The target was a HypC/HybG/HupF family hydrogenase formation chaperone from the Terrabacteria group.

Target sequence: MCLGIPAMVIEKGDNNSAIVSVQDIKQKISIALVDVNIGDWVLVHAGFAINKLEEADAQETLQILKELEIL

Starting nanobody, numbered sequentially rather than by an antibody scheme: QVQLVESGGGLVQAGGSLRLSCAASGRTEGVLNTGWFRQAPGKEREFVAAIASIDGIKYYADSVKGRFTISRDNAKNTVYLQMNSLKPEDTAVYYCAALKSLGGYGYYYDNEEYWGQGTQVTVSS

The two are predicted to dock like this:
């Protein structure tokens, strides 16, 4: 359950960084651990993208997190 | 709001060891991770290692796995990077960095990066 929060990559930056969107909130995170492209979904833990996700899995996880009032 | 001060850099022969320290001060509530980046001359800054604040999970770049160990002393608010089996390719300025959430520990709030001044590590062959 401490695997992270799904977010979509919307911009790539310098030094293995990216901007992701979580429910329309932009966050700067590290993509040093996974290869990602704009439009990909990732799990974010402690400011790192730790896995890539399929969109359907990301949306399901987000719904669960909303129901648990984590988001 | 967060100040980071690195120490422990220096000159060492290949195969040797160094321990870097990163002391944090200021308003550290909401820090998500603290870690290390490095930059060699003419190269982009690259990730080395980080430790998550909330659960202590550690992350390492592939190039340092098995040789470097990150750890945290919560009482001293200090993160350490133990660097063993050093290679000339590890020569770089090492920067401590912390990522702080602007909404406390919330994952869906904006965040802000804080950086130290850097400490030089030179590994001679």
């Amino acid at each position: 359950m401490c695997l992270g929060i799904p977010a979509m990559v919307i911009e790539k930056g310098d030094n293995n960084s990216a901007i992701v969107s979580v429910q329309d909130i932009k966050q700067k995170i590290s993509i040093a651990l996974v290869d990602v492209n704009i439009g990909d979904w990732v799990l974010v833990h402690a400011g790192f993208a730790i896995n890539k996700l399929e969109e359907a899995d990301a949306q399901e996880t987000l719904q669960i997190l909303k129901e648990l009032e984590i988001l | 709001q967060v100040q980071l001060v690195e120490s422990g850099g220096g000159l060492v022969q290949a195969g040797g060891s160094l321990r870097l320290s990163c002391a944090a001060s200021g308003r550290t509530e909401g820090v998500l991770n603290t870690g290390w980046f490095r930059q060699a001359p003419g190269k982009e800054r690259e990730f080395v290692a980080a430790i998550a604040s909330i659960d202590g999970i550690k992350y390492y770049a592939d190039s340092v796995k098995g040789r470097f160990t990150i750890s945290r002393d919560n009482a001293k608010n200090t993160v350490y990077l133990q660097m063993n089996s050093l290679k000339p390719e590890d020569t770089a300025v090492y920067y401590c960095a912390a990522l702080k959430s602007l909404g406390g520990y919330g994952y869906y709030y904006d965040n802000e990066e804080y950086w130290g001044q850097g400490t030089q590590v030179t590994v001679s062959s």

None of these binders was made or assayed, so every structure and binding effect described here is a computed prediction.

The first step, p.Asn33Ser/p.Tyr108Ser, ranked lower than the starting design, which remained the template, meaning the best design so far. In CDR1, Ser33 kept the hydrogen bond to the target's Ala46 backbone but lost asparagine's contact with Phe48. In CDR3, Tyr108 had rested against target Val22, whereas serine only grazed Ile25, Lys26 and Gln27. The binder's Asn111 also lost its bond to the Lys28 backbone. Either smaller side chain could have been responsible.

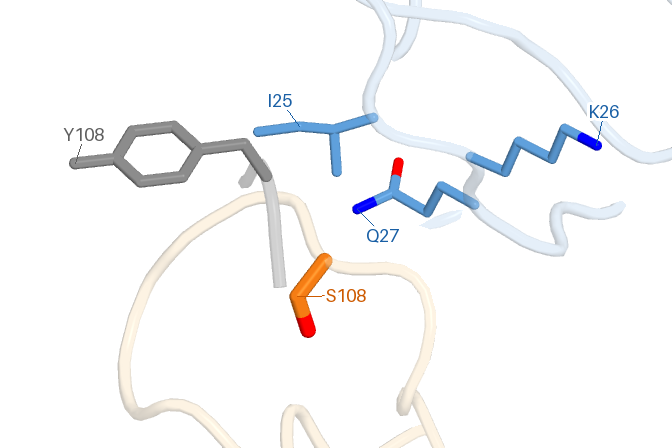
p.Tyr108Ser near target Ile25, Lys26 and Gln27, with the old binder laid onto the new pose, the old side chain gray, the new one orange and target residues blue. Here and below, any dashes link polar atoms that lie close in one sampled model; only those that persist from model to model count as bonds in the text.

On its own, p.Tyr107Asp was predicted to be neutral and was not kept. This CDR3 tyrosine had no lasting target contact, and aspartate merely brushed target Asp24, Ile25 and Lys26. Elsewhere, the binder's Tyr59 stopped packing against His45.

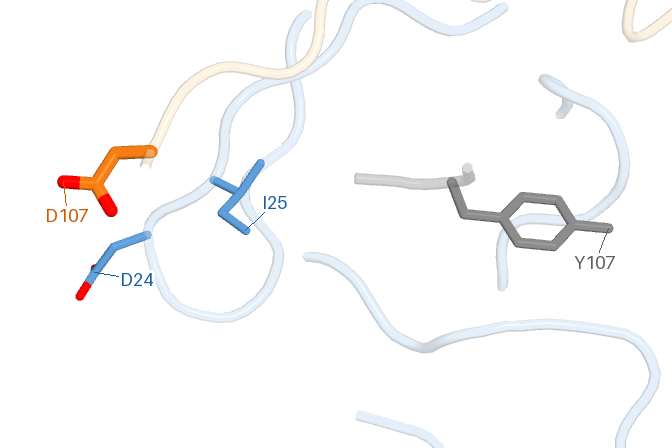
p.Tyr107Asp near target Asp24 and Ile25, with the old binder laid onto the new pose.

With p.Asn33His/p.Tyr107Asp, predicted binding was stronger, and this design became the template. His33 preserved the bond to the target's Ala46 backbone and laid its ring against Gly47 as well as Phe48. Asp107 now formed a salt bridge and a backbone-to-backbone hydrogen bond with target Lys26. The binder's Tyr108 and Tyr109 also engaged Lys26, and Asn111 bonded to Gln27, although Tyr59 again lost its packing against His45. Since Asp107 alone had been neutral, histidine probably made the difference, by itself or in cooperation with the aspartate.

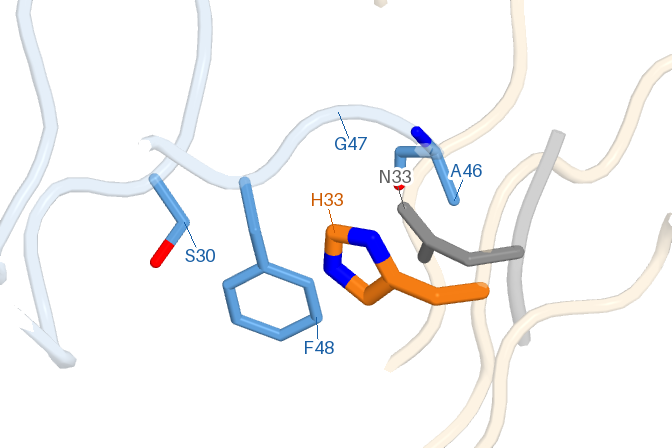
p.Asn33His with target Ser30, Ala46, Gly47 and Phe48.

The combination p.Asp55Leu/p.Leu99Val/p.Tyr108Phe scored far below the template, and the binder could not be placed reliably. Asp55 in CDR2 had hydrogen-bonded to target His45, which a leucine side chain cannot do. In CDR3, Leu99 had covered target Gly47, and Tyr108 had lain against Ile19 and Lys26. The effects of losing a polar partner, shortening a side chain and removing a hydroxyl could not be separated.

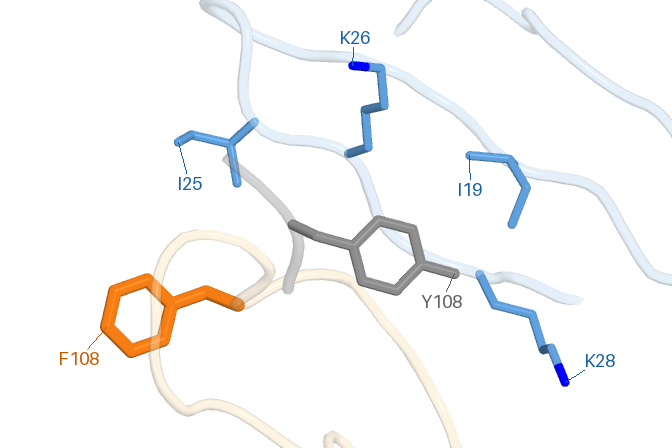
p.Tyr108Phe laid onto the earlier design's pose, with target Ile19, Ile25, Lys26 and Lys28.

Next came p.Thr34Ile/p.Tyr109Val/p.Glu113Met, which was superior by the score and was carried forward. Val109 gave up tyrosine's contact with target Ile25 but still touched Gln27 and kept the backbone bond to Lys26. Valine favors an extended backbone, which may suit pairing with this target strand. Position 34 had no persistent contact before or after, and Met113 lost glutamate's faint contacts with target Ser17 and Lys28. The contacts did not reveal which mutation helped.

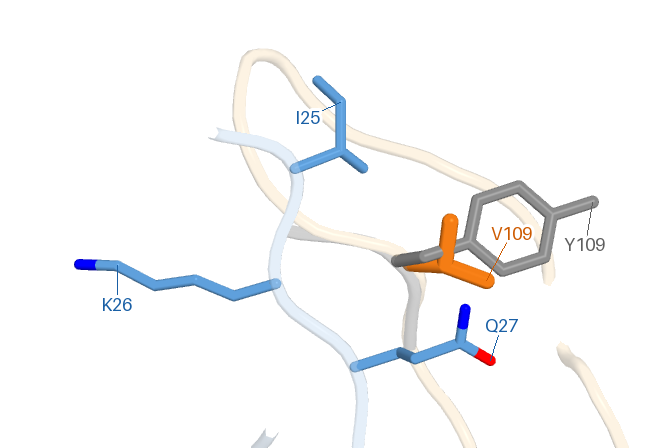
p.Tyr109Val with target Ile25, Lys26 and Gln27.

Predicted binding was far weaker after p.Asp55Ile/p.Ile57Leu, and no dependable binding arrangement emerged. Both CDR2 residues had engaged target His45, Asp55 through a hydrogen bond and Ile57 through packing. Once more a large drop accompanied a hydrophobic residue at 55, suggesting that the bond mattered, although the reshaped side chain at 57 could have contributed.

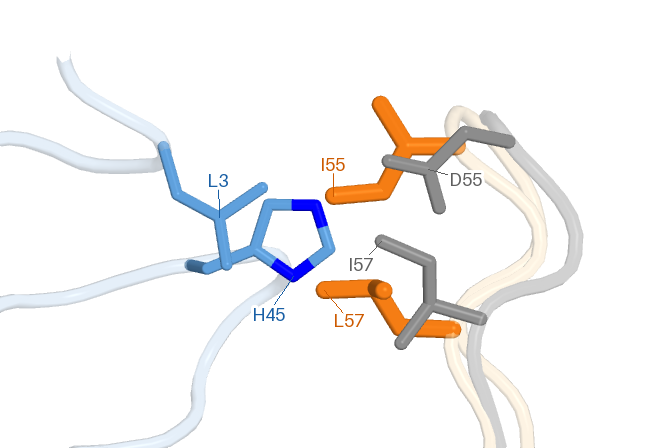
p.Asp55Ile/p.Ile57Leu laid onto the earlier design's pose, with target Leu3 and His45.

The step p.Ile54Glu/p.Tyr59Trp/p.Glu112Gly was inferior to the template by the score. Tyr59 in CDR2 had nestled against target Leu33, Phe48 and Ile50 while hydrogen-bonding to His45. Tryptophan touched all four but lacked that bond, a plausible cost. However, Glu54 also lost isoleucine's light contact with His45, and the binder's Asn111 lost its bond to Gln27. Position 112 stayed clear of the target, though glycine may have loosened CDR3.

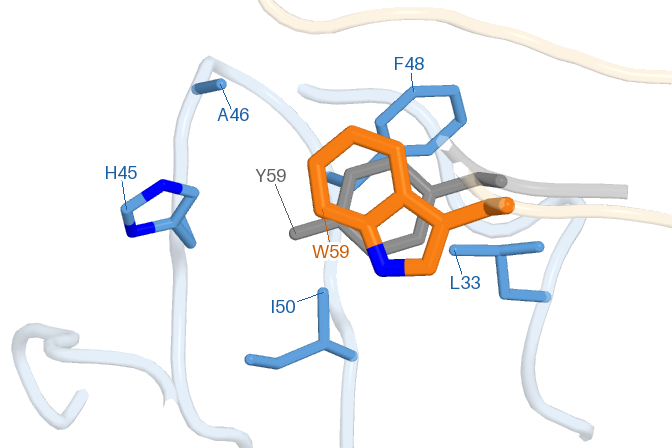
p.Tyr59Trp with target Leu33, His45, Ala46, Phe48 and Ile50.

The single mutation p.Leu32Gln ranked lower. Like leucine, this CDR1 glutamine lay against target Ala46, and it added a hydrogen bond to the Gly47 backbone. That bond may not have repaid the cost of stripping water from an amide at a spot suited to a nonpolar side chain.

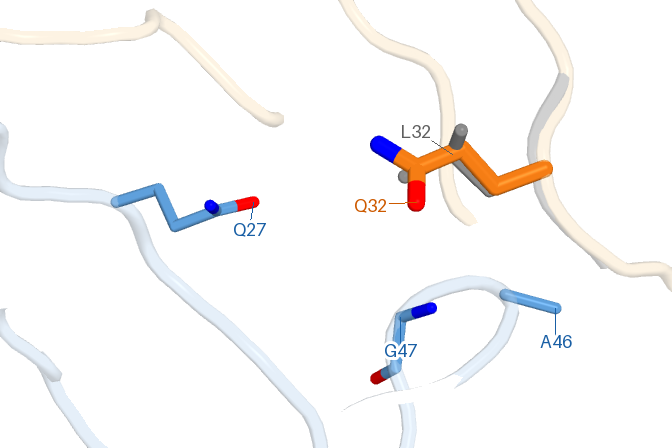
p.Leu32Gln with target Gln27, Ala46 and Gly47.

Together, p.Ala50Phe/p.Asp107Glu/p.Glu112Gln were predicted to be strongly deleterious. Phe50 in CDR2 touched target Phe48, as alanine had, while Glu107 lost the backbone bond to Lys26 and position 112 remained out of contact. The binder's Tyr59 regained packing against His45, but Asn111 lost its bond to Gln27. The bulky ring may have shifted the binder, or the longer acid may have unsettled CDR3.

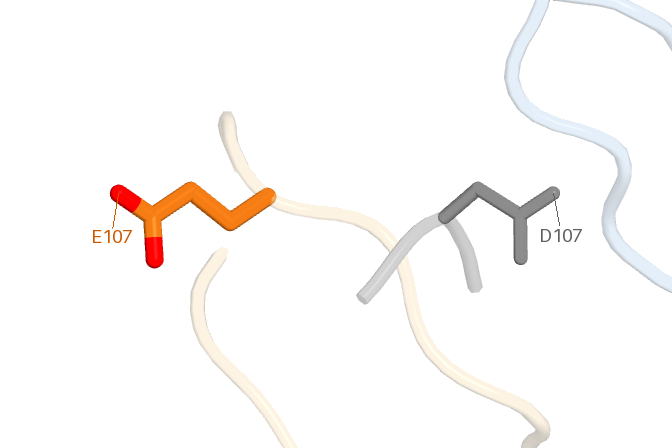
p.Asp107Glu, with the old binder laid onto the new pose and no target residue near enough to draw.

After p.Leu32Pro, the design scored far below the template and had no trustworthy placement. Leucine had covered target Ala46. Proline reaches less far and constrains the backbone, so it may also have distorted CDR1 beside the binder's His33.

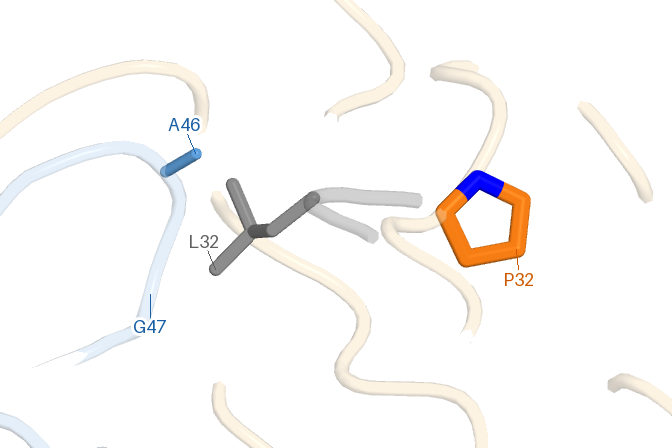
p.Leu32Pro with target Ala46 and Gly47.

The mutation p.Asn111Ala was predicted to be beneficial and gave the new template. Asparagine in CDR3 had hydrogen-bonded to target Gln27 and the Lys28 backbone and leaned against Lys28, which alanine only skimmed. In exchange, the binder's Val109 gained a backbone bond to Lys28, Tyr108 reached Ile19, and Leu32 reached Gly47. The smaller residue apparently let CDR3 settle along the target strand, outweighing the lost side-chain bonds.

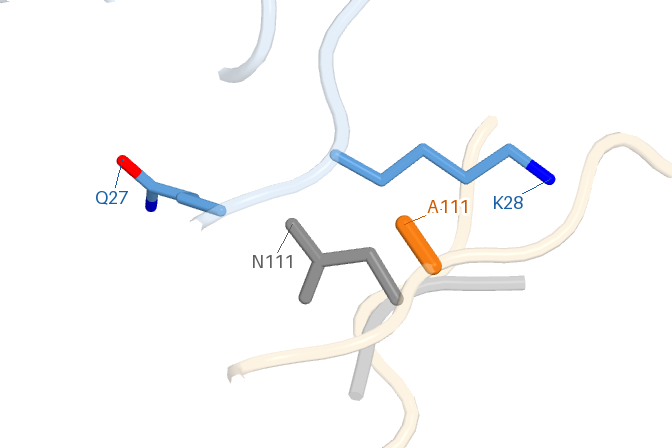
p.Asn111Ala with target Gln27 and Lys28.

With p.Tyr59Ala, predicted binding was much weaker, and the binder's position became uncertain. A methyl group could neither span target Leu33, Phe48 and Ile50 nor bond to His45, which pointed to the tyrosine as an anchor.

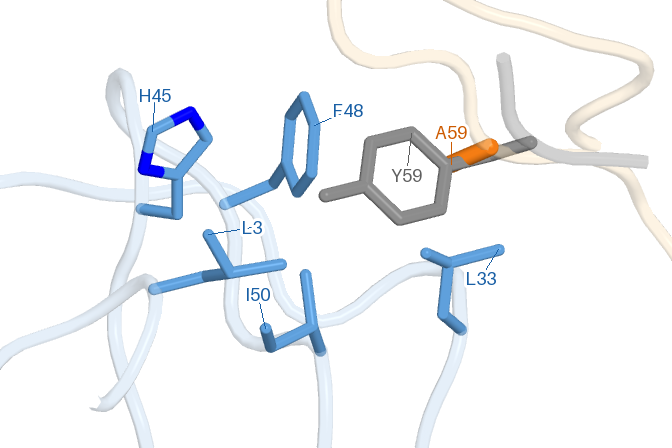
p.Tyr59Ala with target Leu3, Leu33, His45, Phe48 and Ile50.

At the same position, p.Tyr59Asp ranked far lower, also without a credible bound arrangement. Aspartate can accept a hydrogen bond from histidine, but it was probably too short to replace tyrosine at target His45, and its charge was a poor match for the surrounding hydrophobic patch.

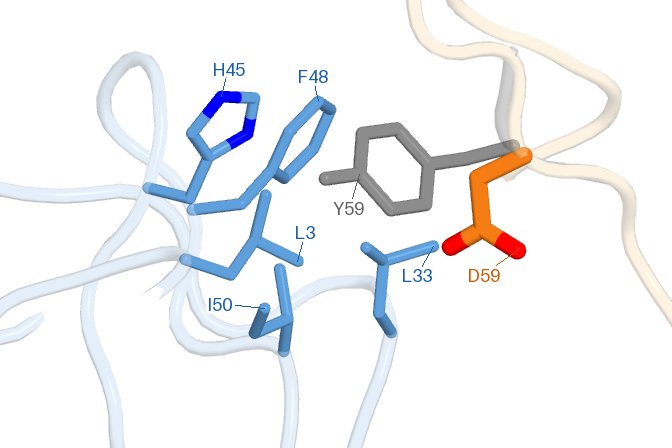
p.Tyr59Asp laid onto the earlier design's pose, with target Leu3, Leu33, His45, Phe48 and Ile50.

The pair p.Leu32Met/p.Ile57Gln scored below the template. Methionine kept leucine's contacts with target Ala46 and Gly47. Glutamine hardly reached His45, where isoleucine had fitted closely, and the binder's Tyr59 lost its bond to that histidine. The visible losses centered on His45, although a cost from the more flexible methionine could not be excluded.

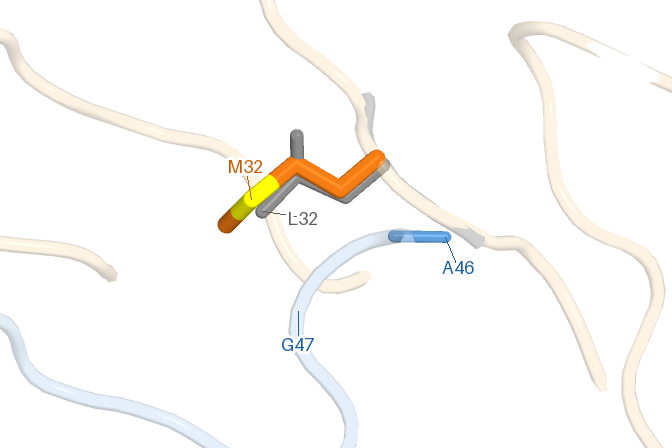
p.Leu32Met with target Ala46 and Gly47.

The step p.Ala111Tyr proved far inferior by the score. Where alanine had lightly touched target Lys28, tyrosine pressed against Gln27 and hydrogen-bonded to it. Meanwhile the binder's Leu32, His33 and Leu99 all lost contact with Gly47. The ring seemed to prop the binder away from that loop, consistent with alanine having outranked asparagine here.

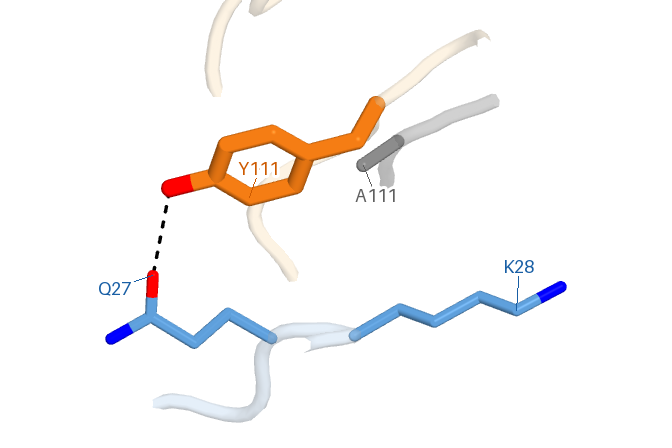
p.Ala111Tyr with target Gln27 and Lys28.

For p.Ala50Ser/p.Tyr59Ala/p.Asp107Glu, predicted binding was far weaker, with no reliable placement. In the template, Ala50 had touched target Phe48, Tyr59 had covered the hydrophobic patch, and Asp107 had paired with the Lys26 backbone. Alanine at 59 had already caused a large drop alone, so little could be learned about the other two mutations.

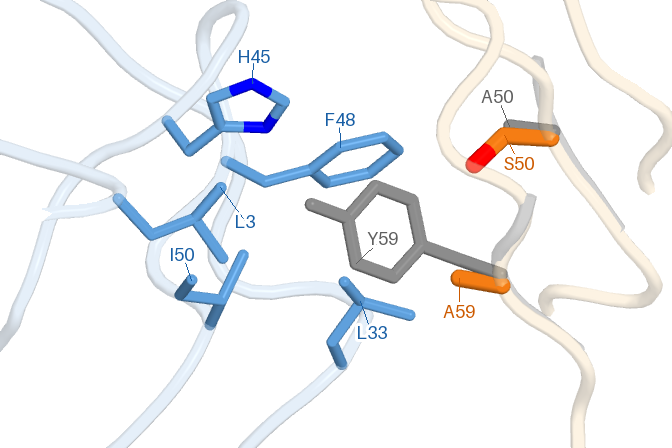
p.Ala50Ser/p.Tyr59Ala laid onto the earlier design's pose, with target Leu3, Leu33, His45, Phe48 and Ile50.

By itself, p.Leu99Asn was predicted to be highly deleterious and left the binding arrangement unresolved. Leucine had sat against target Gly47, whose lack of a side chain allows a close approach. A polar amide probably made a poor substitute for that nonpolar cover.

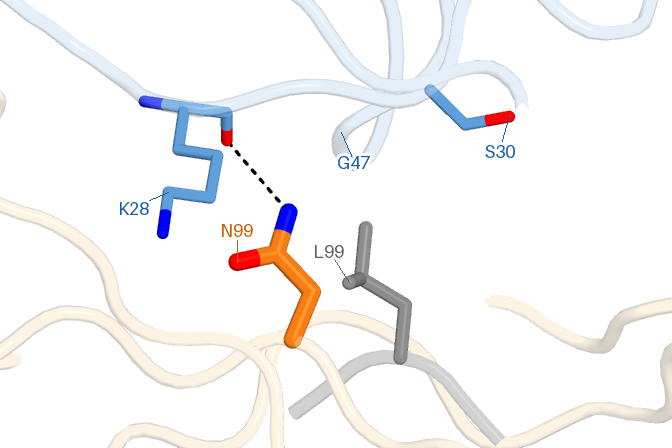
p.Leu99Asn with target Lys28, Ser30 and Gly47.

The mutation p.Val109Asp ranked far below the template. Valine had formed backbone bonds with both target Lys26 and Lys28. Aspartate kept only the first, and the binder's Leu32 lost contact with Gly47. Despite the nearby lysines, the acid brought no salt bridge, and its low preference for strand geometry may have weakened the pairing.

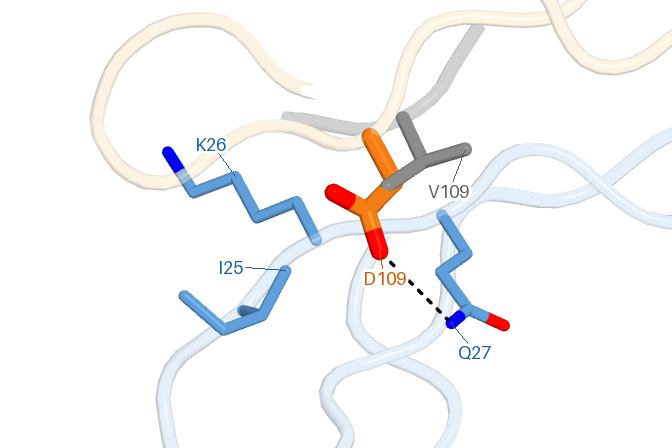
p.Val109Asp with target Ile25, Lys26 and Gln27.

The best design overall carried p.Asn33His/p.Thr34Ile/p.Tyr107Asp/p.Tyr109Val/p.Asn111Ala/p.Glu113Met. It ranked far higher than the starting nanobody, and its interface was predicted with confidence.

Final sequence: QVQLVESGGGLVQAGGSLRLSCAASGRTEGVLHIGWFRQAPGKEREFVAAIASIDGIKYYADSVKGRFTISRDNAKNTVYLQMNSLKPEDTAVYYCAALKSLGGYGDYVDAEMYWGQGTQVTVSS

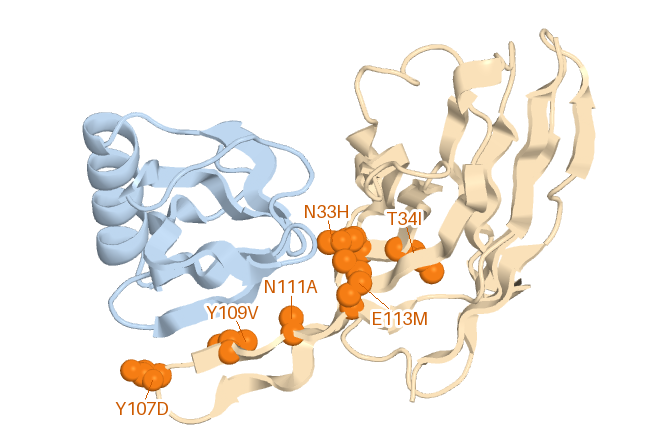
The final complex, with the target pale blue, the binder pale orange and side chains that differ from the start as orange spheres.

The predictions favored a binder that covered the target from His45 to Ile50 while pairing with its strand at Lys26 and Lys28. Tyrosine at binder position 59 served best, offering a ring for target Leu33, Phe48 and Ile50 and a hydroxyl for His45. That histidine was also held by the polar Asp55 and nonpolar Ile57, though neither was varied alone. Around the target's Ala46 and Gly47, the preference was for leucine at binder positions 32 and 99, with His33 bonding to the backbone and reaching Phe48. The binder's Ala50 and framework Phe37 and Phe47 completed the nonpolar face against target Ala32, Leu33 and Phe48.

Along the strand, the favored CDR3 used the backbones of Asp107 and Val109 for hydrogen bonds, laid Tyr108 against target Ile19 and Lys26, and kept position 111 small. The predictions argued against replacing Tyr59 with a small or charged residue, putting polar amides at 32 or 99, and introducing proline at 32, aspartate at 109 or bulk at 111. Additional side-chain hydrogen bonds were not favored when they came at the expense of nonpolar cover or backbone pairing.